# Side-chain replacements in a minibinder designed against CheY

The target was the bacterial chemotaxis protein CheY.

Target sequence: MYKTNVDFSGLRILVVENHELMRRLLGEMLRGFGVRHVRYAHDVPGAIEHIYGARFDVVILDFFLGELDGADFAKHIRFDEDCCNRMVPILLITGMPDHHKVMRVLDAGINAMLAKPIAAKDLYHRIHALIAKPQPFIITNDYVGPQRSRKKPAISKRRPRPALLAASARRRARREMPNPAHEDGILI

Starting binder sequence: DDDDEDDFLDFVVQQAQDAAGDDDDEDEIDELVEELKDLESRGKDDKLQEEAKRHLVSLIEIAFGGSDESAVNDFLDELAELIEALRAEA

The predicted pose of the binder on its target:
């Protein structure tokens, strides 16, 4: 519930995206969130130059980058012990994913995915989650990236059945309310 | 392979929680998914089991499709109804 205490103005973000229009759109969304420090790369070689030239707080990465995909780039970062951005949170943007694509993304050490088309609200929330809820980082011979199978041991308390029904009833009540005052969402 | 499927599901759940954006909804997603897994492993009606799997797959579309708050709420309502149906069957 407390998402407003993350200040985006200090974030350093790298955007790796082949398509000029998508780079502009992402840039406009980030600027709308108050991000001041954005760098852009068109392909993997350009992204590598940035990754070794400066520190970043988030990398936004398209899956298709020509001959190499974003998973290849992410894995390169993760397995380079000398990379100062080795632990950087990576958000991958892709067309509709399937099981194979998700497994490649997982194995490459990518933290989060978002499918096109991208709304500003969704991009904001994903960046916010990466910063506000950092994942433990795991280094093994075969995997480097956020911990894949760590769930909190739980939701160790199950809600009682009445609580589940009450939550569902509250959601239905919210849906059926006559045209409430509009959300004050960020629309771009 | 079995670990791979757990990793897959855990990742999808995490993405759906991030898309929901609300701590109460995040906790509810966890509770509903864990309940569904538990009931699926104990289910006795193959049709309800297949429906449960379809709802888990629909979580993928919500997690990665940039769903709005209404789509998340609709999914949670449908999942709760499925869980109640599975409980009544047991």

All structures were computer models, and all effects on binding were predicted from them rather than measured.

## 1. Q15K/R87E

The starting binder served as the template. Its Gln15 lay against target Ala112 and hydrogen-bonded to Arg126 and the backbone of Asn111 and Met113, while its Arg87 touched the like-charged target Arg161. For the Q15K/R87E variant, the interface was predicted to bind worse. The binder could not be placed reliably. Losing the glutamine's hydrogen bonds may have outweighed any relief of charge repulsion.

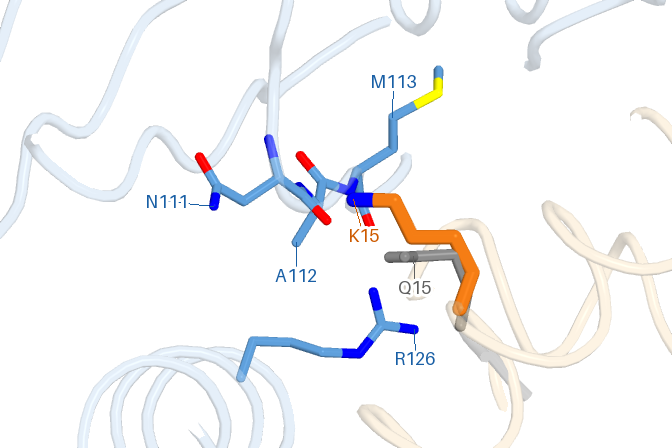
Q15K overlaid on the template's pose, with the old side chain gray, the new one orange and target Asn111, Ala112, Met113 and Arg126 blue. Throughout, dashed lines are the polar contacts of just the one model drawn; the text follows the consensus of the predictions, so the two can differ.

## 2. D7N/N73K

Binder Asp7, in helix 1, formed a salt bridge with target Arg148 and a hydrogen bond with Ser149. Binder Asn73, in helix 4, grazed target Arg171 and Arg174. D7N/N73K left predicted binding flat against the template, which was kept. In a shifted pose, Asn7 still touched target Arg148, Lys73 brushed Arg171, and binder Asp10 reached target Arg150. The salt bridge appeared dispensable.

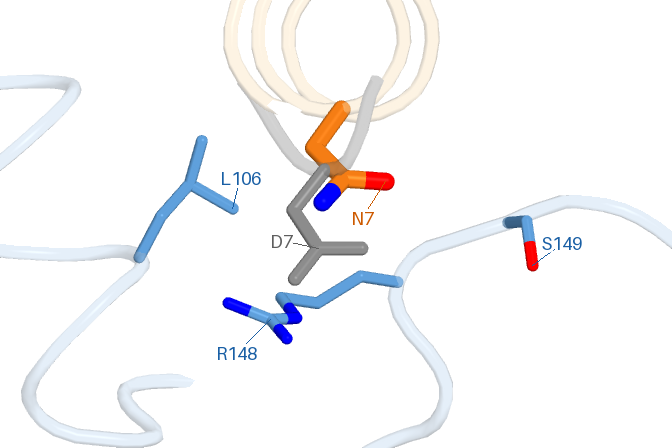
D7N beside target Leu106, Arg148 and Ser149.

## 3. D4V/F11Y

In binder helix 1, Asp4 rested on target Met103, and Phe11 sat among target Val102, Val105, Leu106, Asn111, Ala112 and Met113. According to the prediction, D4V/F11Y made the binder worse at holding the target. No dependable pose emerged. A tyrosine hydroxyl may be costly to bury in this largely nonpolar pocket, although Val4 could also have contributed.

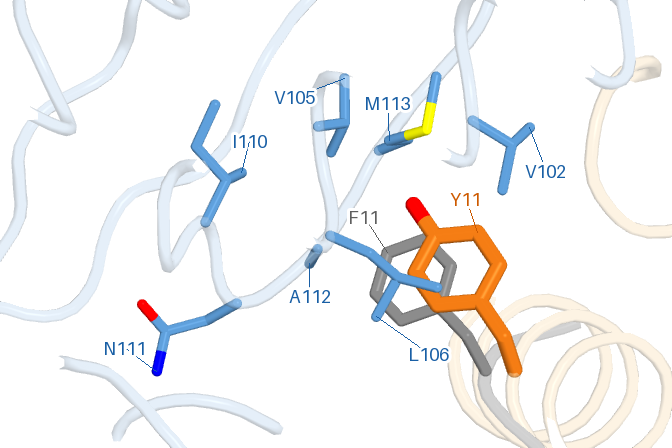
F11Y overlaid on the template's pose, among target Val102, Val105, Leu106 and Met113.

## 4. F8K/N73D

Binder Phe8 covered target His99, Val102 and Met103, whereas binder Asn73 only skimmed target Arg171 and Arg174. For the F8K/N73D variant, the modelled interface bound more weakly. Its geometry was uncertain, but a charged lysine would plausibly be a poor substitute for an aromatic ring on this mostly hydrophobic face of the target helix.

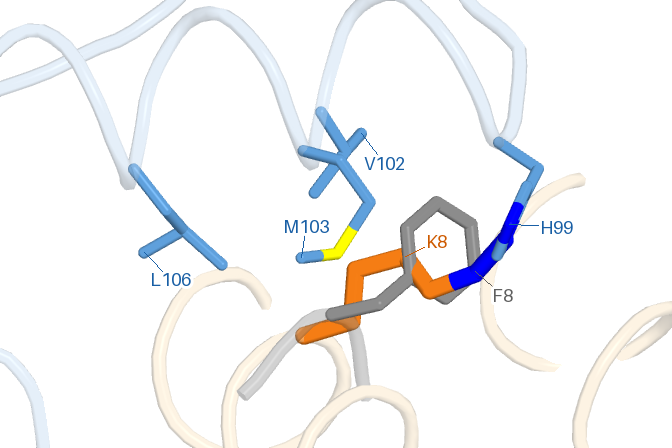
F8K beside target His99, Val102, Met103 and Leu106.

## 5. E26D/E35H

In binder helix 2, Glu26 formed a salt bridge with target Lys133, and Glu35 lightly touched target Arg158. E26D/E35H brought predicted binding down relative to the template. The new contacts could not be assigned. Shortening one acidic side chain and removing the other may have reduced attraction to these basic residues.

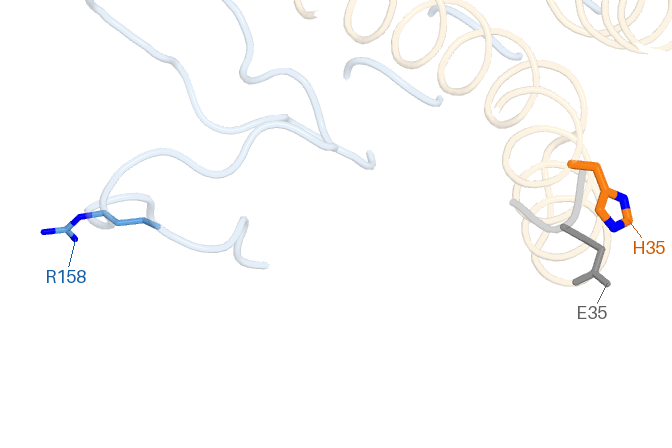
E35H beside target Arg158.

## 6. Q15L/E34F

Binder Gln15 hydrogen-bonded to target Asn111, Met113 and Arg126, while binder Glu34 had no stable partner on the target. According to the prediction, Q15L/E34F weakened the binder's hold. The model settled on no clear arrangement. Leucine, like lysine earlier, lacks an amide that can both donate and accept hydrogen bonds, which may explain why both designs suffered, though neither changed position 15 alone.

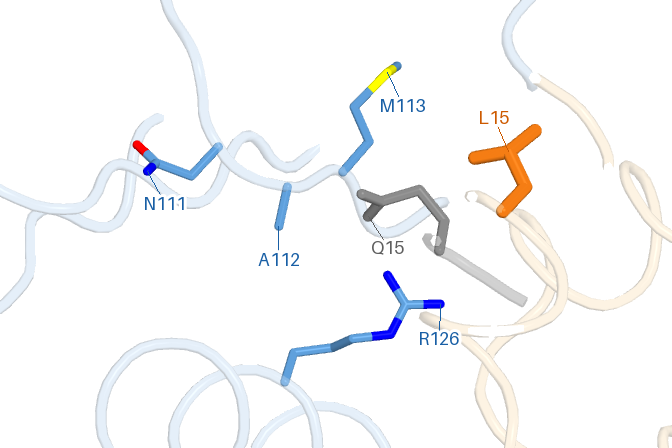
Q15L overlaid on the template's pose, near target Asn111, Ala112, Met113 and Arg126.

## 7. F11V/L76M

Binder Phe11 occupied the target's nonpolar pocket. Binder Leu76, in helix 4, leaned on target Arg171 and hydrogen-bonded to it through the backbone. For the F11V/L76M variant, the interface was computed to bind worse. No trustworthy placement was found. The small, β-branched valine probably underfilled the pocket and suited the helix less well, but its effect was not separated from that of Met76.

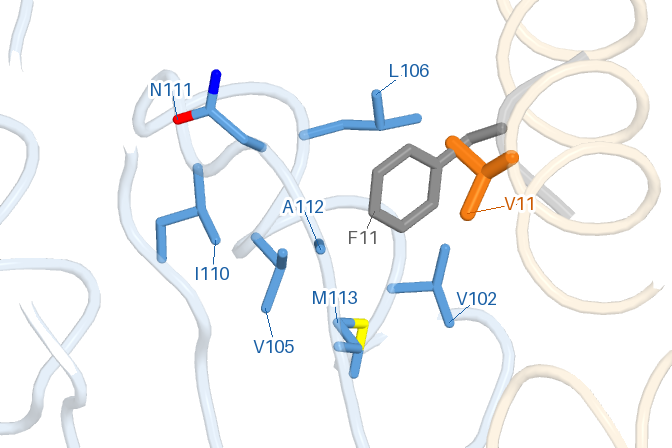
F11V overlaid on the template's pose, among target Val102, Val105, Leu106 and Met113.

## 8. F8H/D38Q

Binder Phe8 lay across target His99, Val102 and Met103, and binder Asp38 made glancing contact with target Arg158. With F8H/D38Q on the binder, predicted binding fell below that of the template. The pose was unresolved. Histidine retains a ring but is smaller and more polar, so this result and the lysine design together suggested a need for hydrophobic surface at position 8.

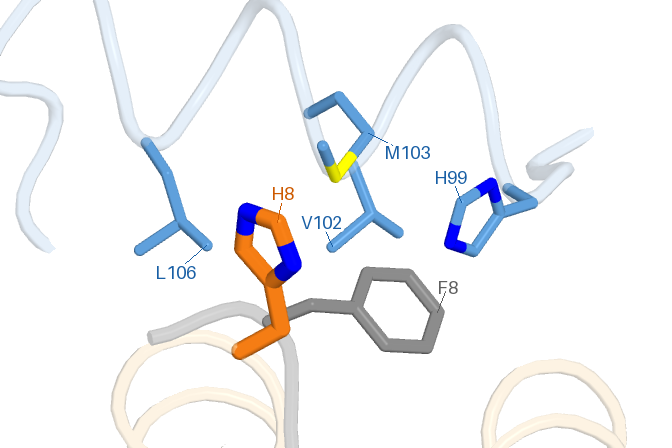
F8H beside target His99, Val102, Met103 and Leu106.

## 9. D4F/F11L

Binder Asp4 touched target Met103, and binder Phe11 reached from the target helix bearing Val102 to the strand bearing Met113. According to the prediction, D4F/F11L left the binder less able to hold the target. No reliable contacts could be read. Leucine may have lacked the reach and flat shape of the ring, or the added bulk at position 4 may have interfered.

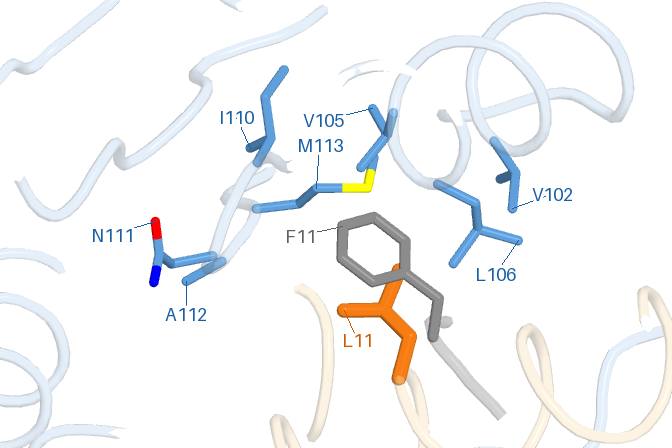
F11L among target Val102, Val105, Leu106 and Met113.

## 10. E31D/E69R

Binder Glu31, in helix 2, lay against target Ile155 and paired with Arg159, while the binder's loop residue Glu69 had no lasting target contact. For the E31D/E69R variant, the interface was predicted to bind about as well, and the template was kept. The pose was uncertain, so contacts could not explain this tolerance.

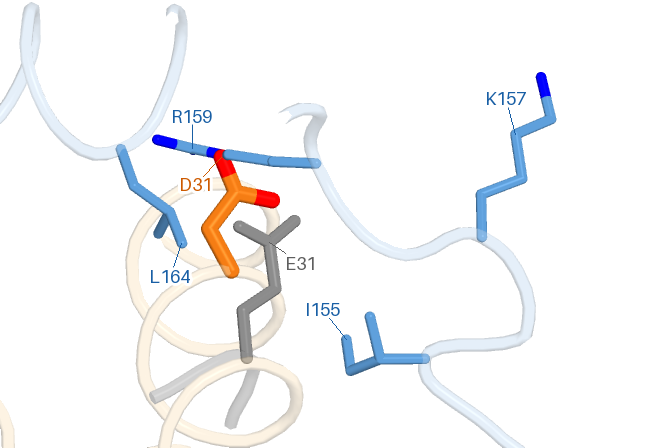
E31D overlaid on the template's pose, near target Ile155, Lys157, Arg159 and Leu164.

## 11. F64Y/E84W

Binder Phe64, in helix 3, nestled against target Pro97, Val102 and Met113 and shared a backbone hydrogen bond with Ala115. Binder Glu84 made no consistent contact. F64Y/E84W lowered predicted binding relative to the template. The binding mode was ill defined. A hydroxyl may have been unwelcome on this nonpolar patch, although an effect of Trp84 could not be excluded.

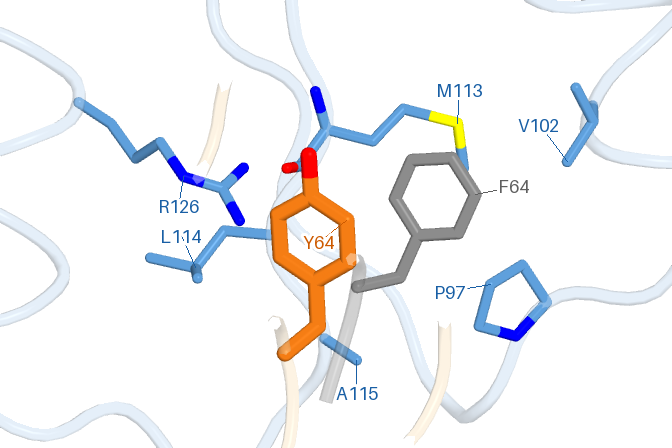
F64Y overlaid on the template's pose, near target Pro97, Val102, Met113 and Ala115.

## 12. F11Q/F64D

Binder Phe11 and Phe64 both pressed against target Val102 and Met113, from different helices. According to the prediction, F11Q/F64D made the binder poorer at holding the target. No convincing complex was obtained. Putting an amide and a carboxylate in place of the rings probably removed much of the interface's hydrophobic core.

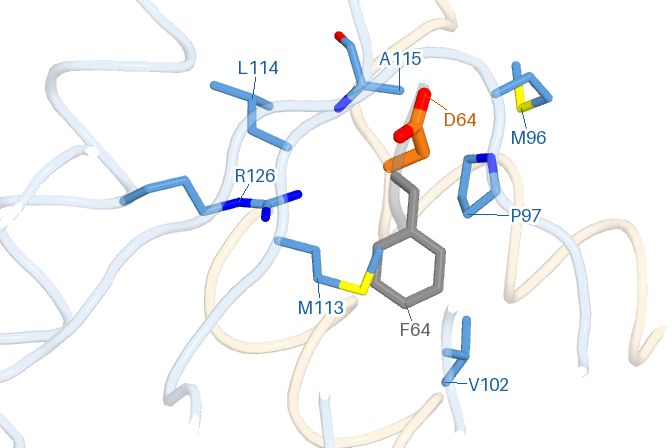
F64D overlaid on the template's pose, near target Pro97, Val102, Met113 and Ala115.

## 13. E28N/D38K

In binder helix 2, Glu28 formed a salt bridge with target Arg171, and Asp38 just reached target Arg158. For the E28N/D38K variant, the interface was expected to bind less well. Its orientation remained doubtful. Removing two negative charges and adding a positive one was likely a poor match for this arginine-rich stretch of the target.

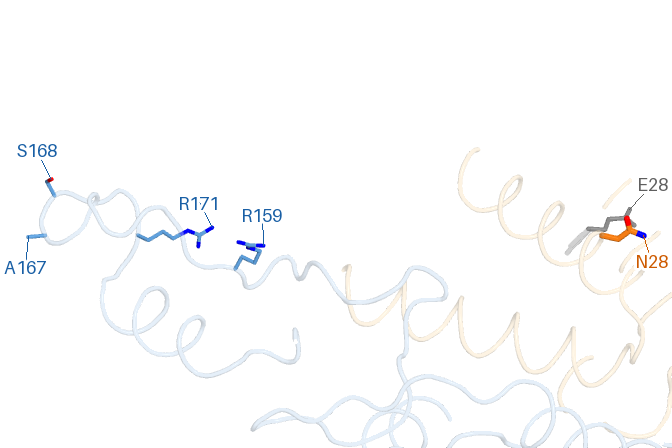
E28N beside target Arg159, Ala167, Ser168 and Arg171.

## 14. F11W/D18Y

Binder Phe11 filled the pocket beside target Val105 and Leu106, and binder Asp18, two helical turns along, touched target Ala129. With F11W/D18Y, predicted binding stayed level with the template, and neither replacement was adopted. The model offered no secure pose. Both might have been tolerated, or a gain from one might have masked a loss from the other.

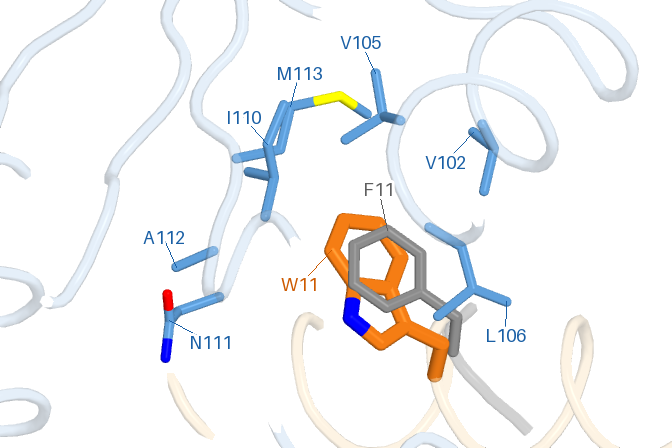
F11W among target Val102, Val105, Leu106 and Met113.

## 15. D18Y/R42W

Binder Asp18 contacted target Ala129, whereas binder Arg42 lay in a loop without persistent target contact. According to the prediction, D18Y/R42W made the binder far better at holding the target, and this design became the template.

Tyr18 lay along target Arg126 as well as Ala129, while Trp42 found no regular partner. Binder Asp10 and Ile60 gained contacts with target Arg150 and Asp98, respectively, and binder Gln14 hydrogen-bonded to target Gln135. Binder Gln15 lost its bond to target Arg126, and binder Glu26 its salt bridge to Lys133. The tyrosine ring plausibly covered more of the target helix than aspartate could. If so, Trp11 may have cancelled that benefit in design 14, but D18Y was never tested alone.

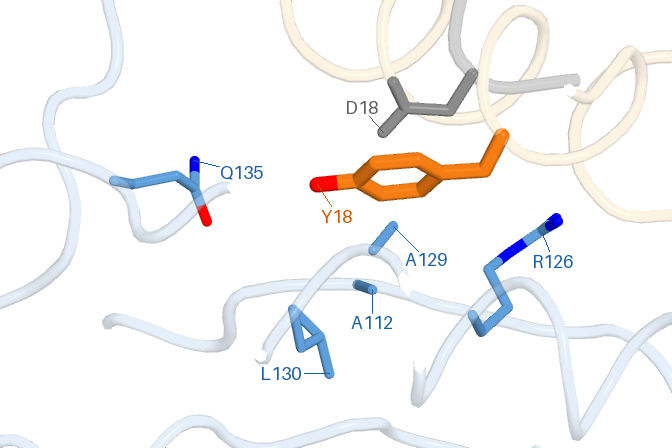
D18Y beside target Ala112, Arg126, Ala129, Leu130 and Gln135.

## 16. D24E/E26A

Neither Asp24 nor Glu26, both in binder helix 2, engaged the target steadily in the new template. For the D24E/E26A variant, the interface was predicted to bind worse. Glu24 grazed target Arg174, and Ala26 stayed unengaged. Binder Asp23 paired with target Lys133, and the backbone of binder Gly66 bonded to target Asp122. However, binder Asp10 lost target Arg150, and binder Ile60 lost target Pro97 and Asp98. These indirect packing losses may have outweighed the polar gains.

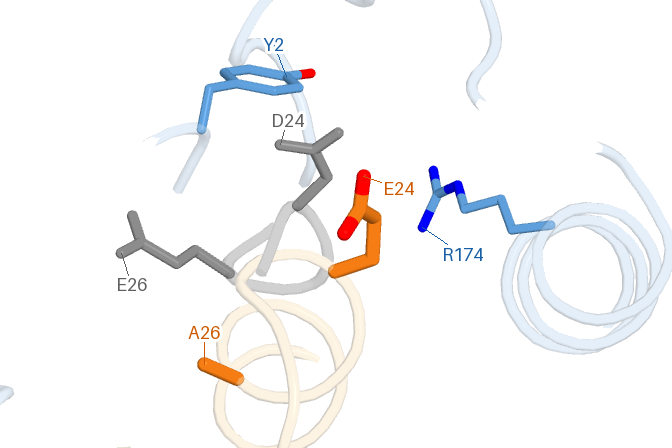
D24E/E26A with target Tyr2 and Arg174.

## 17. D27R/F64L

Binder Asp27 had no sustained target contact, while binder Phe64 rested against target Pro97, Val102 and Met113. D27R/F64L raised predicted binding above that of the template, and both replacements were carried forward. Leu64 retained target Pro97, Met113 and the backbone bond to Ala115, and traded contact with Val102 for packing against Ala115. Leucine, nonpolar throughout unlike tyrosine or aspartate, may have fitted this patch more closely. Arg27 gained no firm contact, but an indirect contribution remained possible.

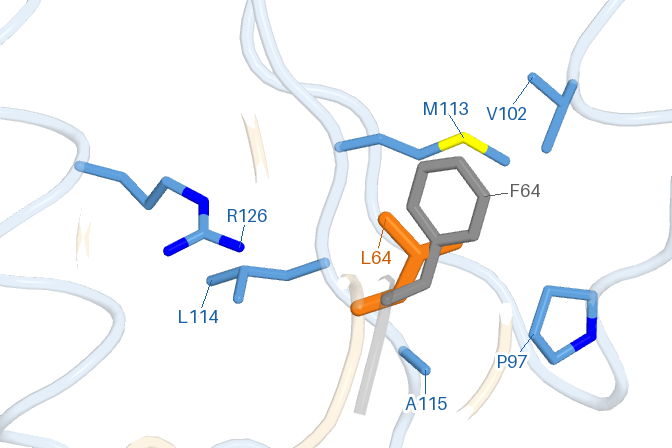
F64L beside target Pro97, Val102, Met113 and Ala115.

## 18. D7L/E69A

Binder Asp7 formed a salt bridge with target Arg148, and binder Glu69 still lacked a stable partner. According to the prediction, D7L/E69A made the binder no better or worse at holding the target, so the template was retained. Leu7 lay against target Arg148 and Ser149, and Ala69 remained unengaged. As with Asn7, simple packing appeared able to stand in for the charge pair.

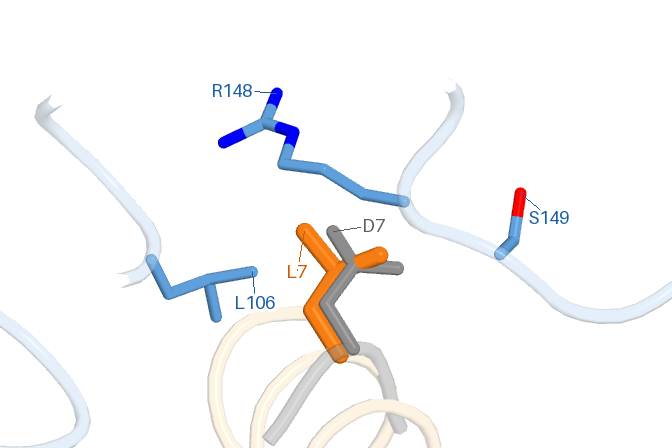
D7L beside target Leu106, Arg148 and Ser149.

## The final design and the target's preferences

Design 17 was the best overall. It carried D18Y/D27R/R42W/F64L and was predicted to bind far better than the starting binder, with a confidently modelled interface.

Final binder sequence: DDDDEDDFLDFVVQQAQYAAGDDDDEREIDELVEELKDLESWGKDDKLQEEAKRHLVSLIEIALGGSDESAVNDFLDELAELIEALRAEA

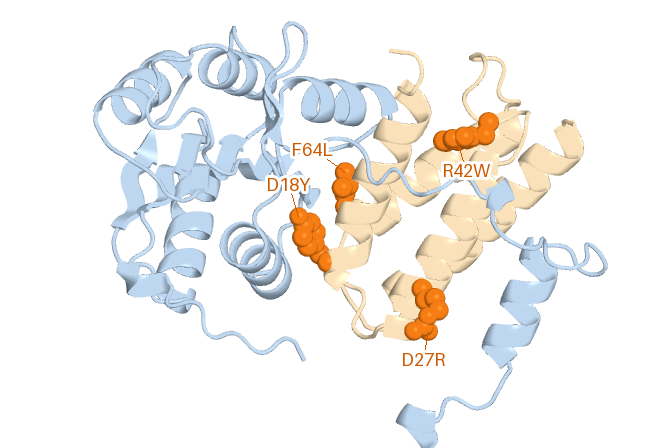
The whole final complex, with the target pale blue, the binder pale orange and the side chains that differ from the start as orange spheres.

Because replacements came in pairs, preferences at single positions remained inferences. The predictions favored a hydrophobic core, with binder Phe8 on target His99, Val102 and Met103, binder Phe11 in the pocket between target Val105, Leu106 and Met113, and binder Leu64 against target Pro97, Met113 and Ala115. Beside it, they favored the amide of binder Gln15 on the target backbone and the ring of binder Tyr18 over target Arg126 and Ala129.

Acidic side chains suited the target's basic periphery, where binder Glu28, Asp30, Asp77 and Glu81 formed salt bridges with arginines, although binder position 7 tolerated neutral residues. The predictions argued against polar groups at binder positions 8, 11 and 64, smaller side chains at 11, loss of the amide at 15, and removal of negative charge from the part of helix 2 facing the target's arginines.